Fitting a minibinder to a protein-glutamate methylesterase

A site that mixes greasy side chains, charged groups and exposed loop backbone poses a problem: a binder must cover the nonpolar surface without stripping water from polar groups and leaving them unpaired. The target here, a protein-glutamate methylesterase from Cytophagales, offered such a site to an 85-residue minibinder. All structures and binding outcomes below were model predictions, and experiments might show something different.

Target sequence: MIKSSKIVVMGGSWGGLQASLSVLKELPATYPIPIVLVLHRLRNFEGSLPELYDSKTLLKAVEVDEKEEALPGHVYLAPSNYHVLLEKDQTFSLDDSELENYSRPAIDVTFTSAADVYGSNTIGILLSGASRDGSAGLKYISDRGGTVVVQDPAEAELDTMPLAAIDQVPDGEIMNLEQIQAYLLSLT

Starting binder: SKEEEDNRIRTVELEFEDEDGNEVEASGKMKRKDALEFIEKLVSNHVETVDEVDDDFSEAAKKFIKKIKKLYPGKKLTILSGRIR

At the start, the binder's second helix lay against target W14, L17, Q18, F45, E51 and L52, while its third strand ran beside the target loop carrying R43 and N44. Each mutant was made from the best design so far, called the reference. Residues belong to the binder unless marked as the target's.

The first replacement, V43F, enlarged a second-helix valine that rested on target L17 and F45. This mutant was predicted to bind the target worse. It could not be placed reliably, but a phenyl ring may have been too bulky for the space valine filled.

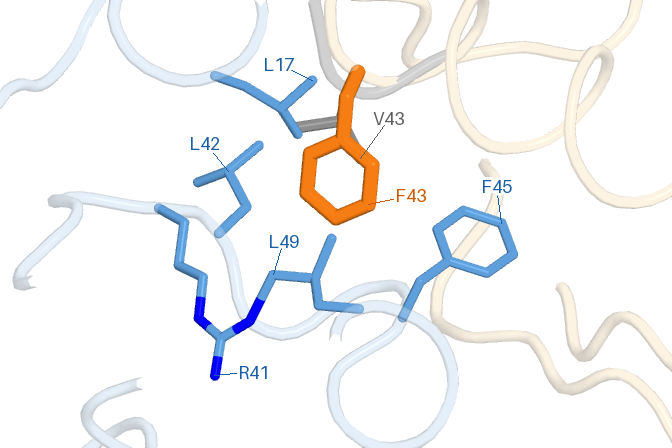
V43F is shown with the old side chain in gray, the new one in orange, and target L17, R41, L42, F45 and L49 in blue. Throughout, dashed lines are the polar contacts of just the one model drawn; the text goes by what most predictions agree on, which may be fewer bonds.

R32K+E40M altered the same helix. R32 had formed a salt bridge with target E51. E40 had lain against target L17, L21 and L52, hydrogen-bonded to target Q18 and paired with target K56. Against the reference, the mutant ranked far lower for predicted binding. No dependable complex emerged. Methionine lacks glutamate's charge and lysine has less reach than arginine, so either could have been responsible.

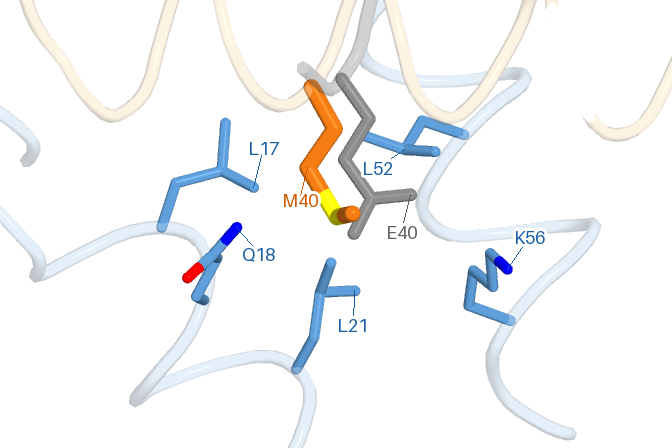
E40M is shown among target L17, Q18, L21, L52 and K56.

E40D+R83K shortened that glutamate and replaced a third-strand arginine that grazed target S48. The complex was predicted to form much less readily, and its geometry was uncertain. Both charges were preserved, which suggested that length or shape mattered at one or both positions.

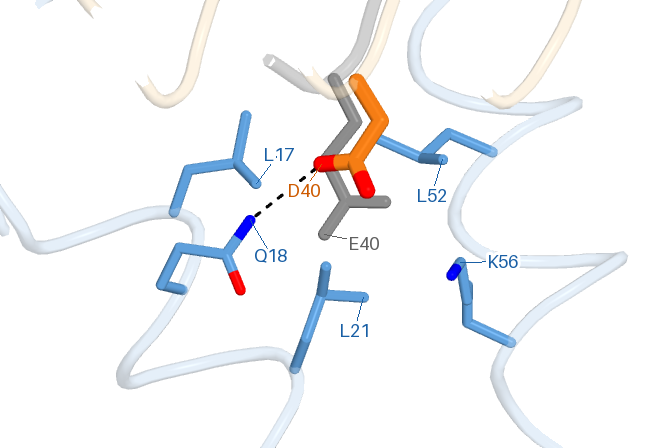
E40D is shown with target L17, Q18, L21, L52 and K56.

V47D+R83N changed the same arginine along with a loop valine whose backbone hydrogen-bonded to target R43. In the model, the pair seemed unfavorable to binding. Without a trustworthy arrangement, the contacts offered no explanation.

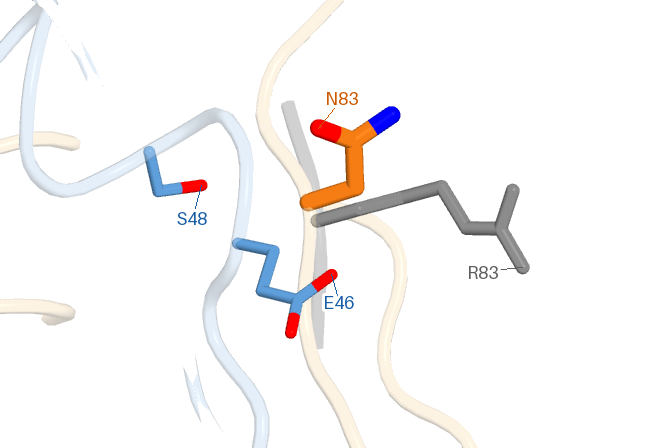
R83N is shown beside target E46 and S48.

V47E changed only that loop valine, the backbone partner of target R43. This mutant was expected to bind more weakly than the reference, and its placement was again unclear. An acid near an arginine can look attractive, but the original bond used the main chain, and valine may have helped to hold the loop in shape.

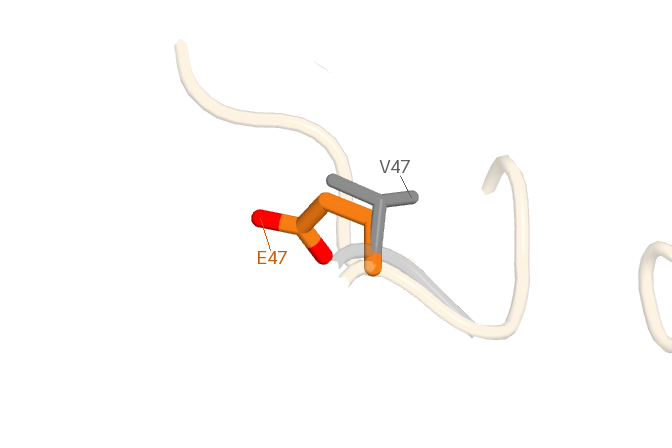
V47E is laid onto the earlier design's pose, with no target residue near enough to draw.

H46N+G82V replaced a loop histidine that touched and hydrogen-bonded to target W14, and a third-strand glycine that bonded backbone to backbone with target N44. The mutant was predicted to bind about equally, so the starting design remained the reference. N46 still touched target W14 without the hydrogen bond, while V82 met target F45 and made a backbone hydrogen bond to target S48. Elsewhere, I39, E40 and S44 lost packing against target F45, L21 and Q18, respectively. Gains and losses may have cancelled.

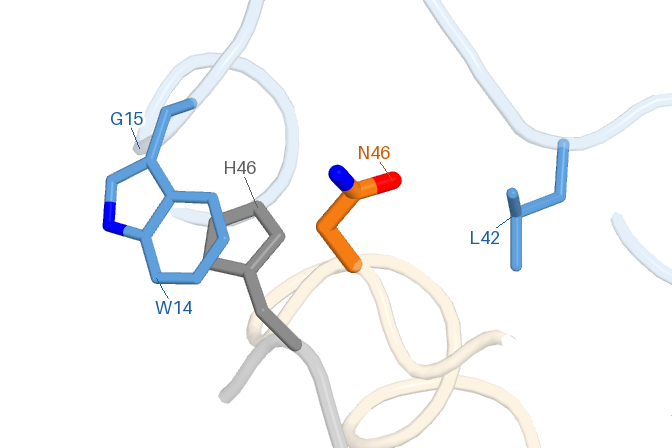
H46N is shown near target W14, G15 and L42.

H46Y put a larger aromatic ring in place of the histidine at target W14. It ranked higher for predicted binding and became the reference. Y46 nestled against target S13, W14 and L42 and hydrogen-bonded to the backbone of target S13, W14 and H40. Tyrosine likely suited this spot because its ring covered nonpolar surface while its hydroxyl reached backbone groups beyond the range of histidine or asparagine.

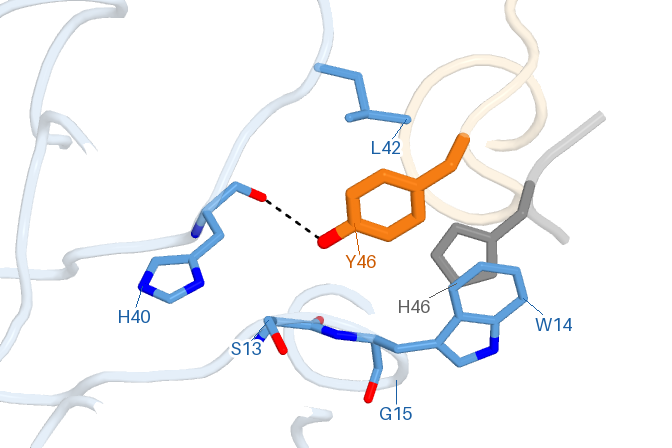
H46Y is shown with target S13, W14, G15, H40 and L42.

E59D+L80N changed a third-helix glutamate with no lasting target contact and a third-strand leucine that brushed target R43 and N44. The complex was predicted to form more readily, and both replacements were carried forward. D59 still had no stable partner and N80 only skimmed target R43, but G82 gained a backbone-to-backbone hydrogen bond with target E46. The strand may have settled differently against the target loop, though neither replacement was tested alone.

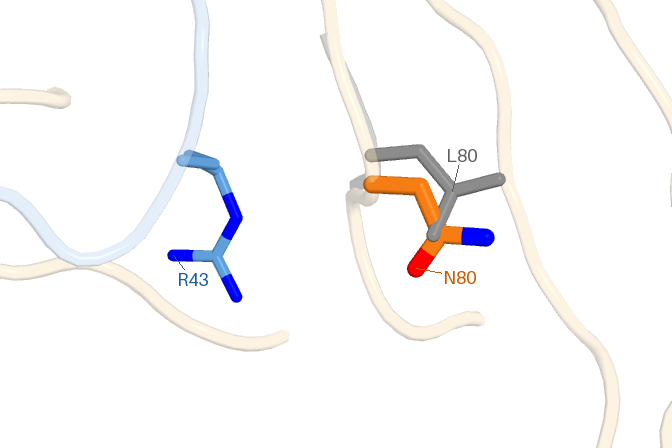
L80N is shown next to target R43.

R83K exchanged the strand arginine, now in light contact with target E46 and S48, for lysine. The modelled change seemed unfavorable to binding. K83 formed a salt bridge with target E46 and V43 reached target L49, but the backbone bond between G82 and target E46 disappeared. The new ion pair may have been worth less than the strand geometry it disturbed.

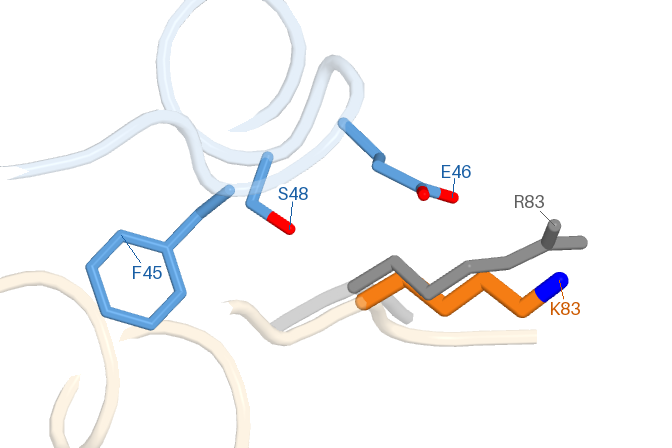
R83K is shown with target F45, E46 and S48.

V43F+N45K replaced the valine on target L17 and F45 and a second-helix asparagine at the fringe of target W14. The mutant was expected to bind far more weakly. F43 touched target L17, L39, R41 and L49 but no longer target F45, and K45 remained peripheral. Y46 gained a bond to the backbone of target W14 but lost packing on target H40, and E40 came away from target L17. Since V43F had also fared worse alone, the ring plausibly pushed the helix out of position.

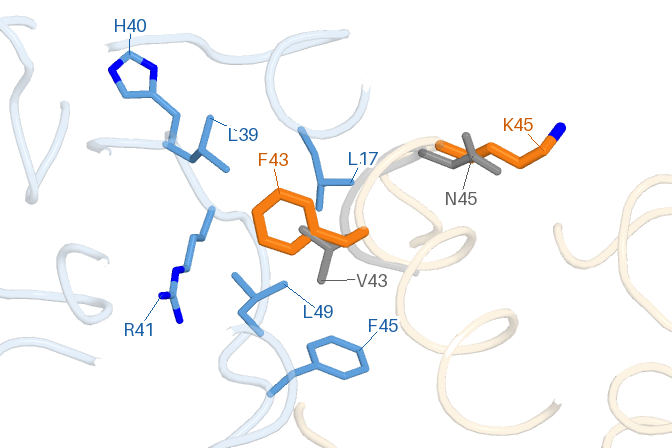
V43F+N45K is shown with target L17, L39, H40, R41, F45 and L49.

I68V+G82V trimmed a third-helix isoleucine with no persistent target contact and replaced the glycine bonded to the backbone of target E46. This mutant was predicted to bind worse than the reference. V82 kept that bond, touched target F45 and added backbone bonding to target S48, while V43, Y46 and N80 also gained contacts. However, I39 left target F45 and S48, and R32 lost its packing on target E51. The strand's gains apparently came at the helix's expense.

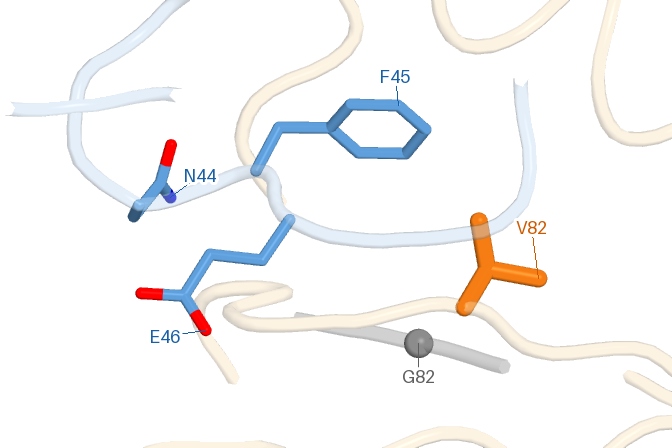
G82V is shown beside target N44, F45 and E46.

E37D+N45K changed two second-helix residues: E37 had no regular target partner, and N45 lay at the edge of target W14. The mutant ranked higher for predicted binding and became the reference. D37 and K45 touched the target no more than their predecessors had, so contacts did not explain the gain. The result did make K45 a less likely culprit in V43F+N45K.

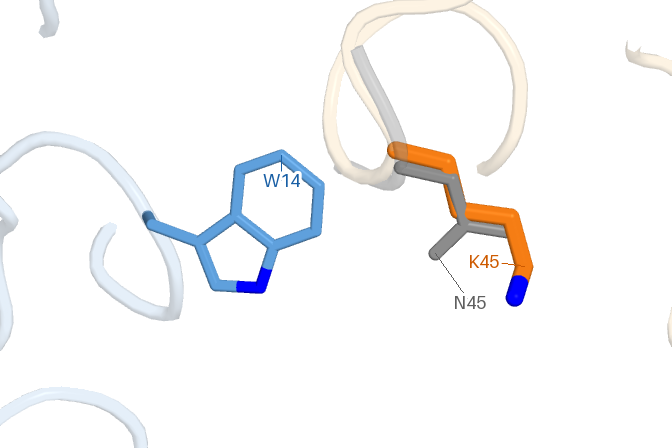
N45K is shown near target W14.

L42S+S81L replaced a helix leucine resting on target F45 and a strand serine lightly touching target R43, N44 and F45. The complex was predicted to form far less readily. S42 still met target F45, and L81 only grazed target N44. E40 gained target L21, but S44 lost packing on target L17, as did Y46 on target H40 and L42. Serine may have covered the phenyl ring poorly, or leucine may have crowded the strand.

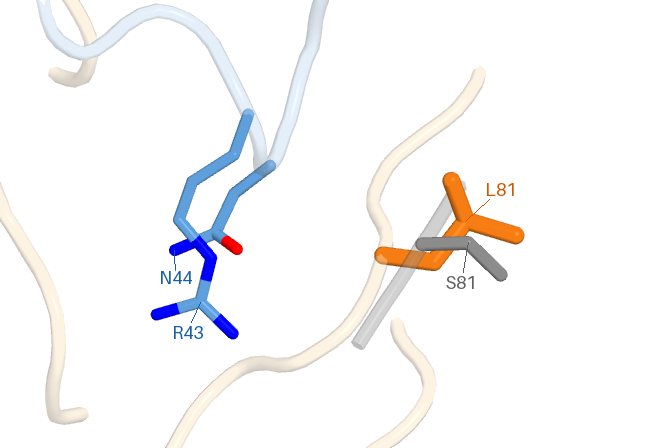
S81L is shown alongside target R43 and N44.

R32A+E40D removed the arginine paired with target E51 and shortened the glutamate lying on target L17 and L52. In the model, this seemed strongly unfavorable to binding, and no credible placement was found. A lost salt bridge and a shorter reach were both plausible causes.

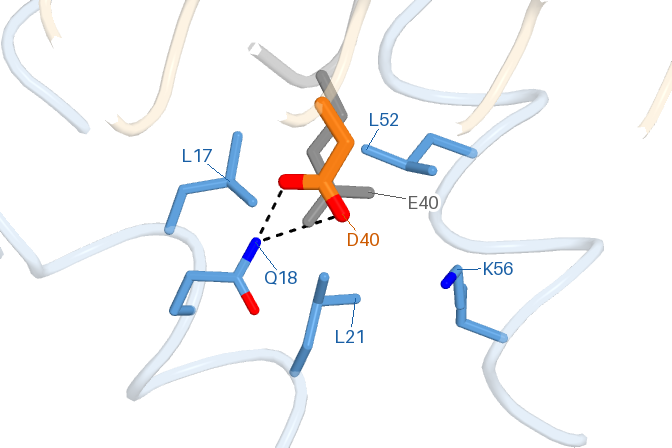
E40D is shown against target L17, Q18, L21, L52 and K56.

G82V alone replaced a glycine that by then only brushed target N44, F45 and E46. The mutant was expected to bind much more weakly. V82 pressed on target F45, and both V82 and N80 bonded to the backbone of target E46. Meanwhile, binder I39 and L42 lost target F45, and V47 lost its bond to target R43. I39 left target F45 in every mutant containing V82, suggesting that valine competed with the helix for that ring, at a cost that depended on the surrounding sequence.

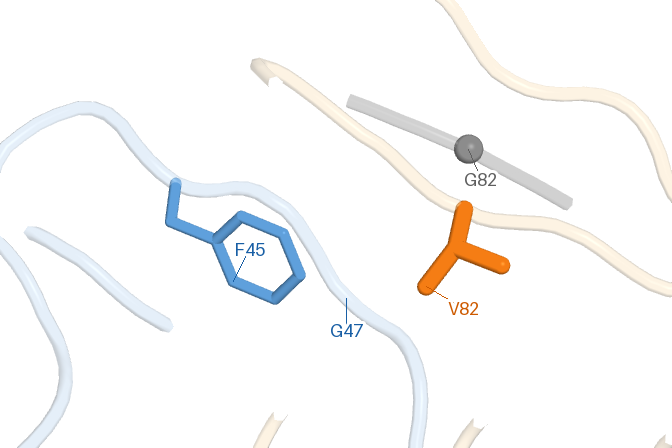
G82V is shown with target F45 and G47.

The best design carried E37D+N45K+H46Y+E59D+L80N. It ranked far above the start for predicted binding, with a confidently modelled interface.

Final binder: SKEEEDNRIRTVELEFEDEDGNEVEASGKMKRKDALDFIEKLVSKYVETVDEVDDDFSDAAKKFIKKIKKLYPGKKLTINSGRIR

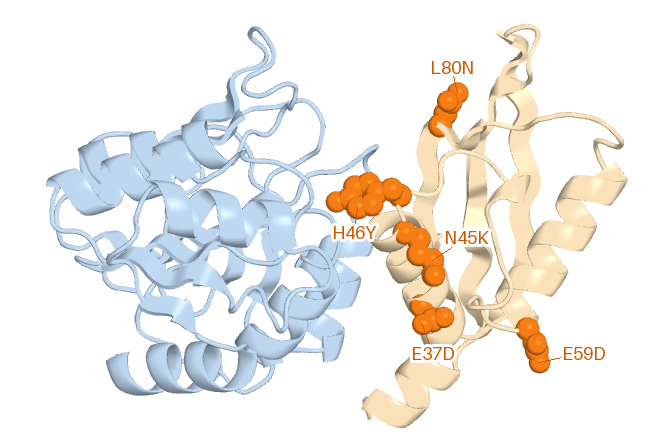
The final complex is shown with the target in pale blue, the binder in pale orange and the side chains changed from the start as orange spheres.

Overall, the predictions favored a helix that laid L36, I39, L42 and V43 across target L17, F45 and L52. Around this nonpolar core, R10 and R32 paired with target E51, S44 hydrogen-bonded to target Q18, and E40 stretched over target L17 and L52. Tyrosine at binder position 46, offering both a ring and a hydroxyl, gave the only gain traceable to a single replacement. Along the target loop, the favored design kept backbone bonds from V47 and I79 to target R43, glycine at 82, and arginine at 83 paired with target E46.

The predictions disfavored phenylalanine at binder position 43, an acid at 47, lysine at 83 and, once Y46 was present, valine at 82. They also argued against changing R32, E40, L42 or S81, although that evidence came only from paired replacements. Added contacts tended not to help when they displaced the packing of the second helix.